Minibinder variants against a phosphoribosyltransferase domain-containing protein

The target was a phosphoribosyltransferase domain-containing protein from Lentisphaerota.

Target sequence: MEKIEIIKTPAEVNCRIQELGAEITQACGSTPLTMIVIMNGGLFFAAKLAEAIKLEDFYIDSIAAGSYTHDVSSGVVQLRSTLKLDPKDRNILIVDEVLDSGRTLKAIRDNLLALGALSVKTAVLVEKEIDRPDGVAHADWAGFFMDDRYLIGCGMDSEEKYRHYPGIAVLVQ

Starting binder sequence: SNLSLEGRKMLSRLMSEHISDLRAQSGELRALKKTAGGDKARDYAEKIESNKLTIAQLKAMIEHLKQ

Predicted complex (target, then binder):
């Protein structure tokens, strides 16, 4: 029987997302921003973050990370066929729910830069406190920093369960 | 929020696509459950229930974006 330990309440998560939105808004100033949502896990966080970001020129696109190839030429083709907006000359914010190994996030970022993006930054709800020698070392914005435990909620699942919990928890035992 | 009409439409579309994926996954889980025994059947049922809860949350978020 699985037990759940609450780490962040829904209220704590919502408050932190508002702070992140304000930080990102200030960092962008009058510069247009394009958010790329990592589907499907990043959708919950991205939707809340998008409402918290107060920019006039704000665009949203998405990419599915689960099938994303790490081969550079195949990854670029996948980005072109999947993205609705051309990444060239855009300031891009990739949004995901958790920074774990960061390998897929790094591949997507590097390929967006190869396609001519002006900048590519990352925002995650949770950054795990681990070393990432083959991935994104640190997100540009992180909601919370947590130990390397099996997190659930806010789109994060355990064996395709618990995504719906609007806070952050861990499974114990 | 100053989220544009186009931004709200895009988020709603992404949420609807996720709902469709979860419904398809639950259909596959129901088929597997029919031939599964004991613990596996319970596990499939739990995943189906979890998908229902996530779908309900996504529907509420879509409705919120209309306001």
């Amino acid at each position: 029987m699985e037990k759940i330990e609450i780490i962040k309440t829904p209220a704590e998560v919502n408050c932190r997302i508002q702070e992140l939105g304000a930080e990102i808004t200030q960092a962008c100033g009058s510069t247009p921003l394009t958010m790329i949502v990592i589907m499907n896990g990043g959708l919950f966080f991205a939707a809340k973050l998008a409402e918290a970001i107060k920019l006039e020129d704000f665009y949203i696109d998405s990419i599915a990370a689960g099938s994303y190839t790490h081969d550079v030429s195949s990854g670029v083709v996948q980005l072109r066929s999947t993205l609705k907006l051309d990444p060239k000359d855009r300031n891009i914010l990739i949004v995901d729910e958790v920074l774990d190994s960061g390998r897929t996030l790094k591949a997507i970022r590097d390929n967006l830069l190869a396609l001519g993006a002006l900048s590519v930054k990352t925002a995650v709800l949770v950054e795990k406190e681990i070393d990432r020698p083959d991935g994104v070392a640190h997100a540009d914005w992180a909601g919370f920093f947590m130990d390397d435990r099996y997190l659930i909620g806010c789109g994060m699942d355990s064996e395709e369960k618990y995504r719906h919990y609007p806070g952050i928890a861990v499974l114990v035992q | 929020s100053n989220l544009s009409l186009e931004g709200r439409k895009m988020l709603s579309r992404l949420m609807s696509e996720h709902i469709s994926d979860l419904r398809a996954q639950s259909g596959e889980l129901r088929a597997l459950k029919k031939t599964a025994g004991g613990d596996k059947a319970r596990d499939y049922a739990e995943k189906i229930e979890s998908n229902k809860l996530t779908i309900a949350q996504l529907k509420a978020m879509i409705e919120h974006l209309k306001q």

All structures were computed, and every statement about binding is a prediction drawn from a modelled interface rather than a measurement.

The first trial swapped H to W at position 18, in helix 1 of the binder, and predicted affinity was higher than for the starting design. H18 had hydrogen-bonded to target N40 and lain against N40 and L43. W18 gave up the hydrogen bond but kept both neighbours and also reached target F44 and R163. In helix 2, binder T54 and L58 came into contact with F44, while binder K47 lost target E159 and binder Q57 lost its hydrogen bond to the backbone of target H164. Fuller coverage of the nonpolar surface at L43 and F44 probably outweighed these losses. The variant became the reference, the best design so far and the basis for the next swap.

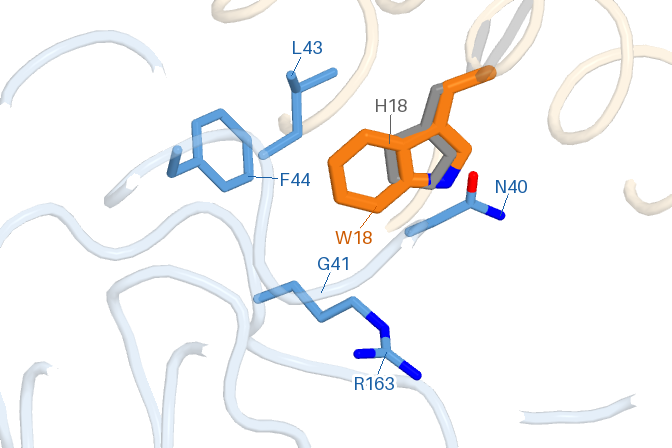
H to W at binder position 18, with the old side chain in gray, the new one in orange and target N40, G41, L43, F44 and R163 in blue. Dashes in these pictures mark polar contacts in a single prediction; a bond that most other predictions lack is treated as absent in the text.

Trial 2, L to Y at position 29 in helix 1, gave a better predicted binder. L29 had made no consistent contact with the target, and Y29 only grazed target E160. A longer side chain ending in a hydroxyl may suit this acidic edge, but so faint a contact does not explain the gain. Y29 joined W18 in the reference.

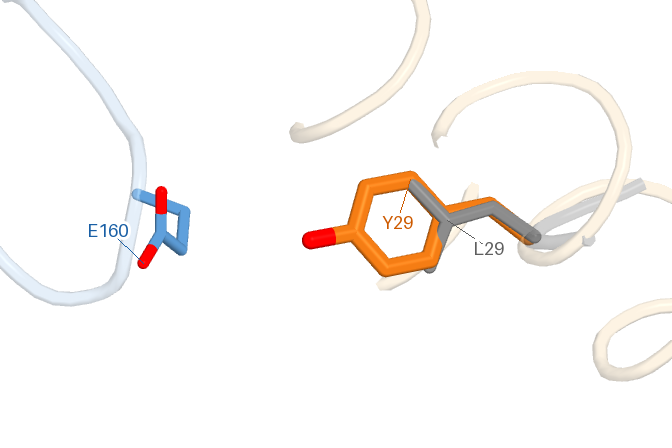
L to Y at binder position 29, shown with target E160.

In trial 3, Q to M at position 57 in helix 2 left predicted affinity about the same. Both side chains rested against target F44. Replacing the amide with a nonpolar thioether of similar length brought no new partner and apparently little extra burial. The reference kept Q57.

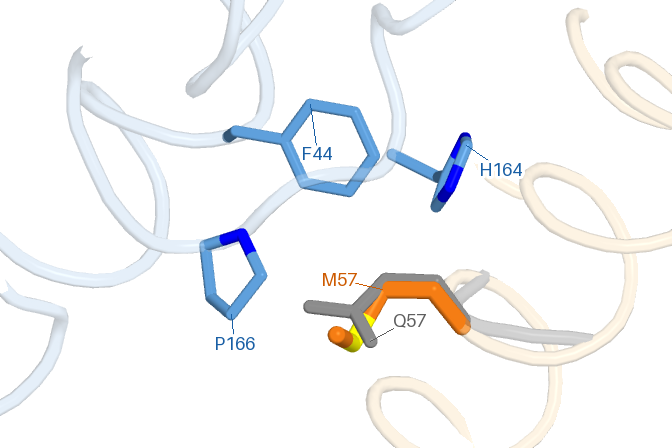
Q to M at binder position 57, shown with target F44, H164 and P166.

Trial 4 changed L to F at position 3, in the binder's N-terminal loop, and predicted binding was weaker. L3 had been seated against target A50, E51 and F58. F3 retained A50 and F58 but exchanged E51 for I60. Both residues are hydrophobic, so the cause was more likely shape, with branched leucine fitting this surface better than a flat ring. L3 was retained.

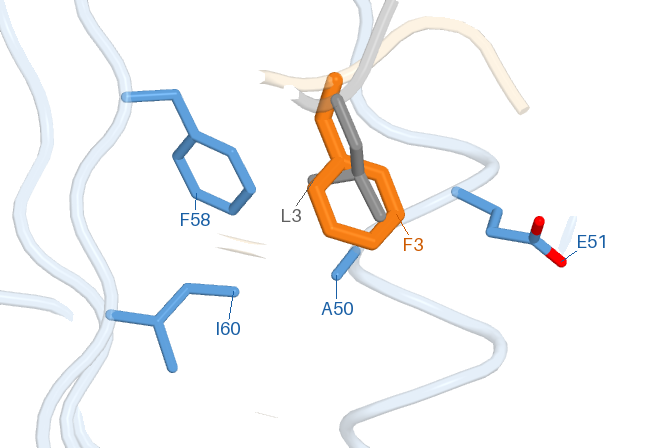
L to F at binder position 3, shown with target A50, E51, F58 and I60.

With L to F at position 14 in helix 1, the swap of trial 5, predicted affinity decreased sharply. L14 had sat among target M39, L43 and S62. F14 touched the same residues and also D61, while binder M10, a helical turn away, lost its contact with target I60. The ring may have been too bulky for the space and disturbed the packing against the target strand, showing how a residue can gain a neighbour while the interface suffers. The swap was discarded.

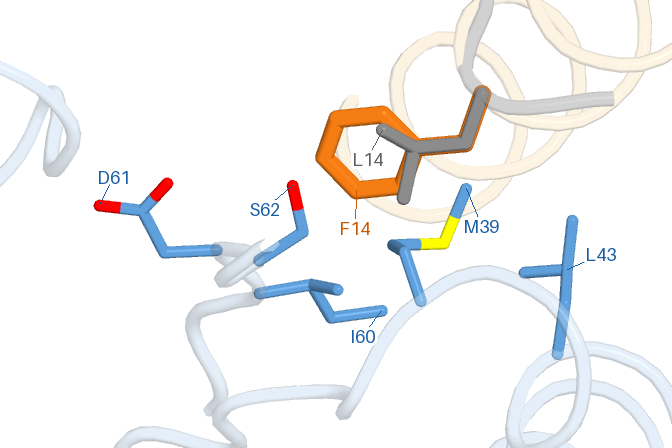
L to F at binder position 14, shown with target M39, L43, I60, D61 and S62.

Trial 6, Y to N at position 29, was predicted to be tolerated, with no clear gain or loss. The glancing contact of Y29 with target E160 disappeared, and N29 found no lasting partner. The advantage of tyrosine over leucine therefore probably did not depend on its ring or on E160. A preference for a polar group would fit all three residues, although the contacts do not establish it. Y29 stayed in the reference.

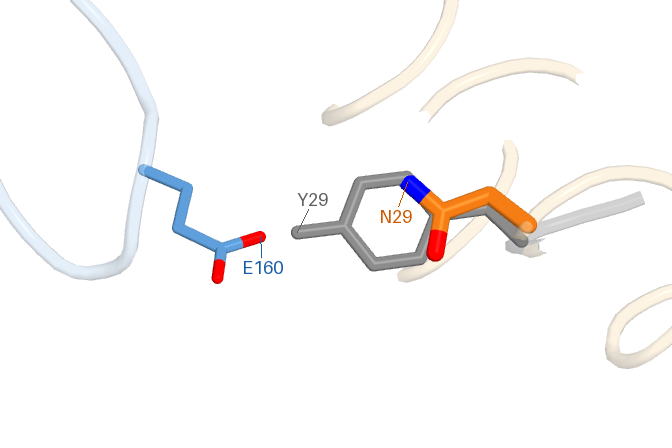
Y to N at binder position 29, shown with target E160.

Trial 7 introduced S to W at position 50 in helix 2, and predicted binding was essentially unchanged. S50 had touched target K161 and hydrogen-bonded to the backbone of Y162. W50 lost that bond and spread across K161, Y162 and H164. Meanwhile binder D43 lost both its salt bridge with K161 and its closeness to the like-charged target E159, and binder K47 no longer met K161. The added surface may have roughly offset the lost interactions. S50 was kept.

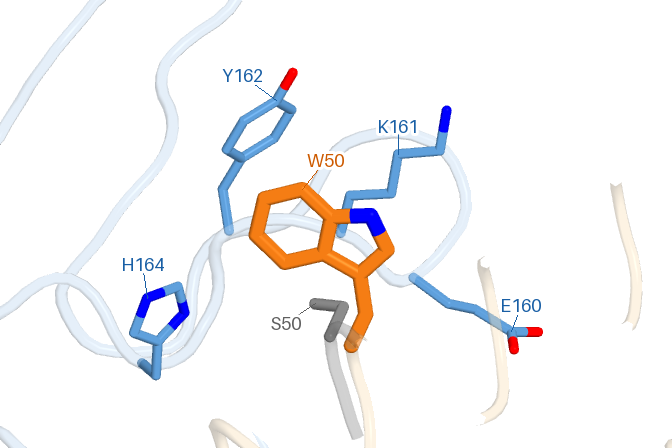
S to W at binder position 50, shown with target E160, K161, Y162 and H164.

The swap in trial 8, L to K at position 58 in helix 2, was predicted to be severely damaging. L58 had lain against target F44. The lysine variant could not be placed reliably on the target, so its contacts are unknown. A plausible reason is the cost of burying a charge where leucine had covered a hydrophobic ring. The reference retained L58.

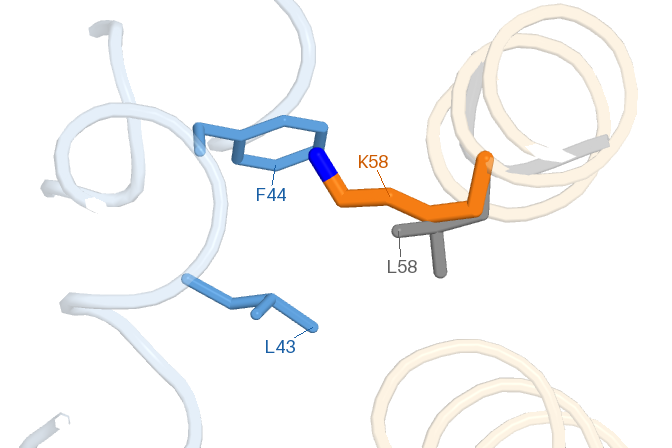
L to K at binder position 58, with the variant laid onto the earlier design's pose and target L43 and F44 drawn.

In trial 9, M to A at position 15 in helix 1, predicted affinity increased. M15 had pressed against target L43, which A15 only brushed. Elsewhere, however, binder M61 gained contacts with target L43 and A47, and binder Q57 with target H164. Removing the long side chain may have given helix 2 room to settle closer to the target, so that a local loss improved the overall fit. A15 was carried forward with W18 and Y29 as the new reference.

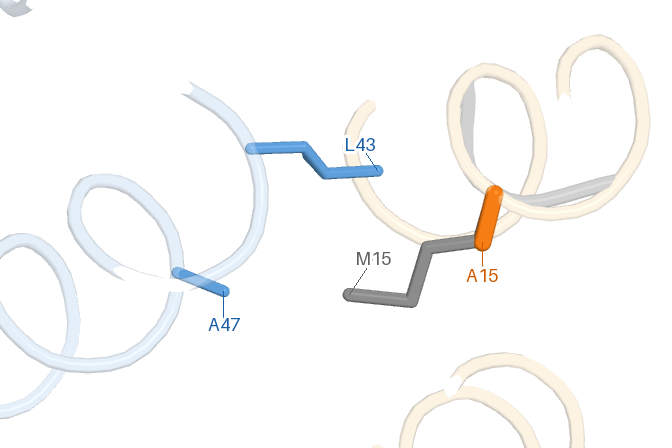
M to A at binder position 15, shown with target L43 and A47.

Trial 10 swapped E to S at position 46 in helix 2, with little effect on predicted affinity. E46 had formed a salt bridge with target K161 but also lay near the negatively charged target E2. S46 hydrogen-bonded to K161 instead. Removing the charge took away an attraction and a repulsion together, and the two may have cancelled. The swap was not adopted.

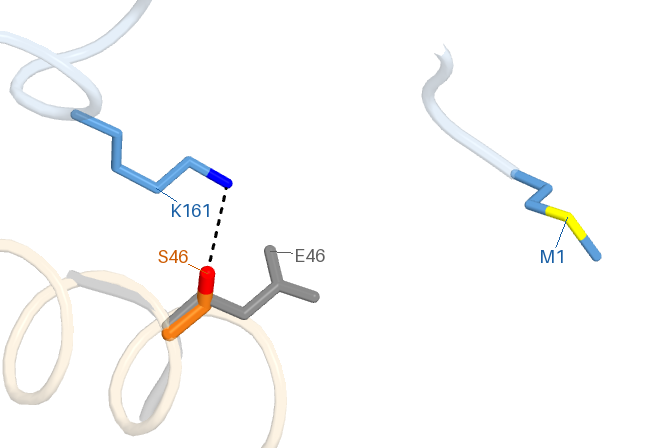
E to S at binder position 46, shown with target M1 and K161.

Q to V at position 25 in helix 1, tested in trial 11, was predicted to be neutral. Q25 had made only marginal contact with target E160 in the reference, and the shorter valine had no stable contact at all. There seemed to be little to lose at this peripheral site, and Q25 remained.

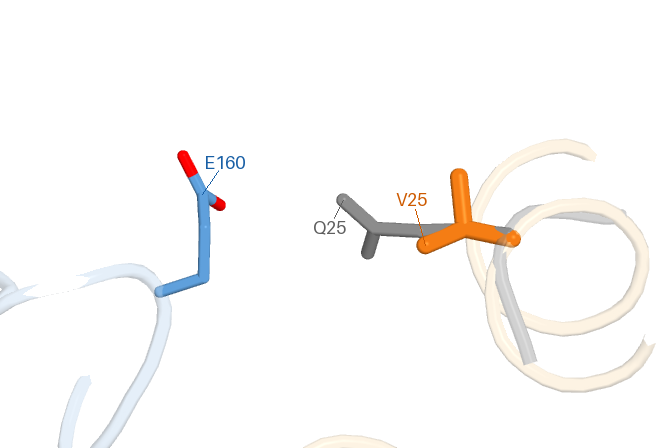
Q to V at binder position 25, shown with target E160.

Trial 12 changed R to E at position 13 in helix 1 and gave a comparable predicted binder. R13 had lain against target K84, placing two positive charges close together, whereas E13 formed a salt bridge with it. These contacts alone would have suggested a gain. Charge pairs between flexible side chains are often screened by water, which may be why none appeared. The reference kept R13.

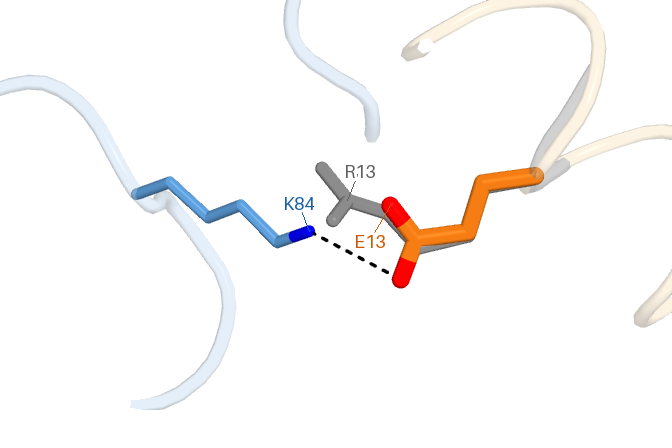
R to E at binder position 13, shown with target K84.

After E to W at position 46 in trial 13, predicted binding stayed about level. The salt bridge with target K161 and the proximity to target E2 gave way to packing of the indole against K161 and Y162. Since glutamate, serine and tryptophan fared alike, this position appeared permissive in both size and charge. E46 was left in place.

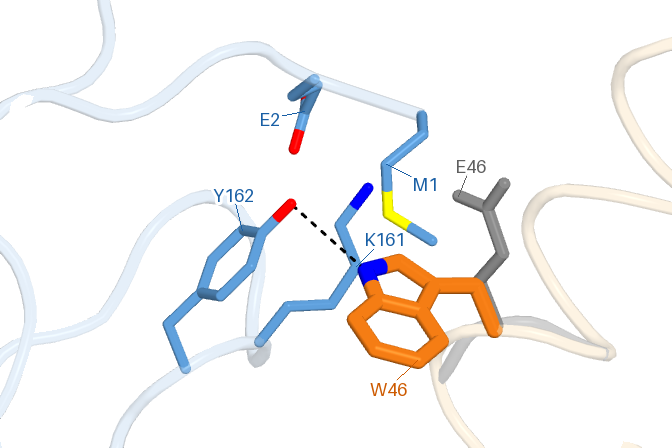
E to W at binder position 46, shown with target M1, E2, K161 and Y162.

Trial 14, W to E at position 18, produced a poorer predicted binder. W18 had contacted target N40, L43, F44 and R163, and E18 kept only N40, forming no salt bridge with R163. Binder Q57 regained its hydrogen bond to the backbone of target H164, but this did not make up the difference. Together with the histidine of the starting design, the result suggested that this site favors a large, mostly nonpolar ring over smaller polar groups. W18 was retained.

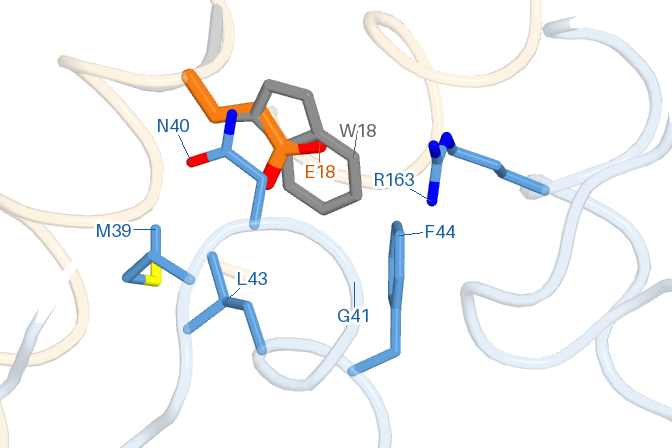
W to E at binder position 18, shown with target M39, N40, G41, L43, F44 and R163.

In trial 15, S to A at position 1 made no appreciable difference to predicted affinity. S1 had touched and hydrogen-bonded to target E51, while A1 merely skimmed target K54. Binder L3 also lost E51, and binder L14 picked up target V37. A hydrogen bond at a chain end, which is often mobile, was probably worth little. The reference was unchanged.

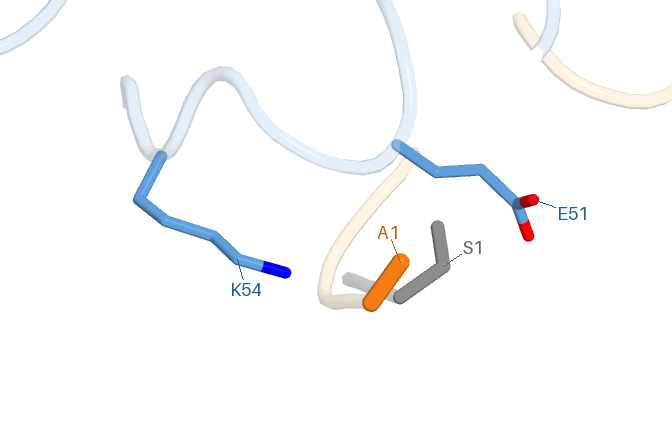
S to A at binder position 1, shown with target E51 and K54.

Trial 16 swapped N to Y at position 2 in the N-terminal loop, which was predicted to be tolerated without benefit. N2 had scarcely reached target K54. Y2 leaned against it, but binder L3 lost its contact with target E51, so one peripheral contact may simply have replaced another. N2 was kept.

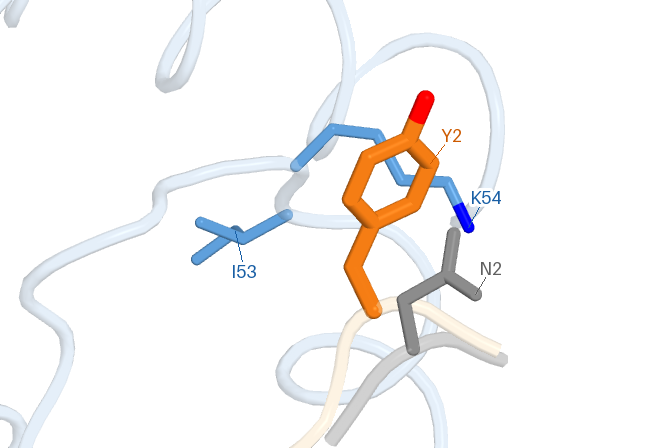
N to Y at binder position 2, shown with target I53 and K54.

The best design overall was the reference established in trial 9, which combined H to W at position 18, L to Y at position 29 and M to A at position 15. Its predicted affinity was far higher than that of the starting design, and its interface was modelled with confidence.

Final binder sequence: SNLSLEGRKMLSRLASEWISDLRAQSGEYRALKKTAGGDKARDYAEKIESNKLTIAQLKAMIEHLKQ

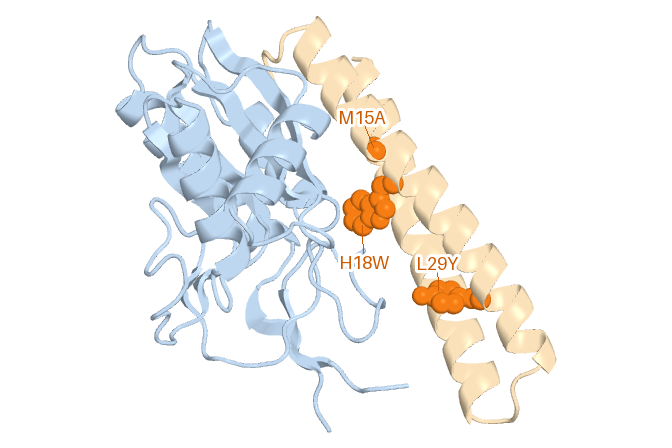
The whole final complex, with the target in pale blue, the binder in pale orange and the side chains that differ from the start as orange spheres.

Taken together, the predictions favored a binder that covers the target's hydrophobic surface around L43 and F44 with closely fitting side chains. They preferred a large aromatic residue at binder position 18, leucine at 58 against target F44, leucine at 14 against target M39, L43 and S62, and leucine at 3 against target A50 and F58. A small residue was favored at 15, apparently leaving room for binder M61, and a polar one perhaps at 29. Binder M10, L11, T54 and M61 also lined this surface in the model, but were not varied.

The swaps to avoid, according to the predictions, were phenylalanine at 3 and especially at 14, lysine at 58, smaller polar or acidic residues at 18, and a long side chain such as methionine at 15. Binder positions 1, 2, 13, 25, 46, 50 and 57 accepted the replacements tried, but neither a new salt bridge with target K84 nor added aromatic contact with target K54 or K161 raised predicted affinity.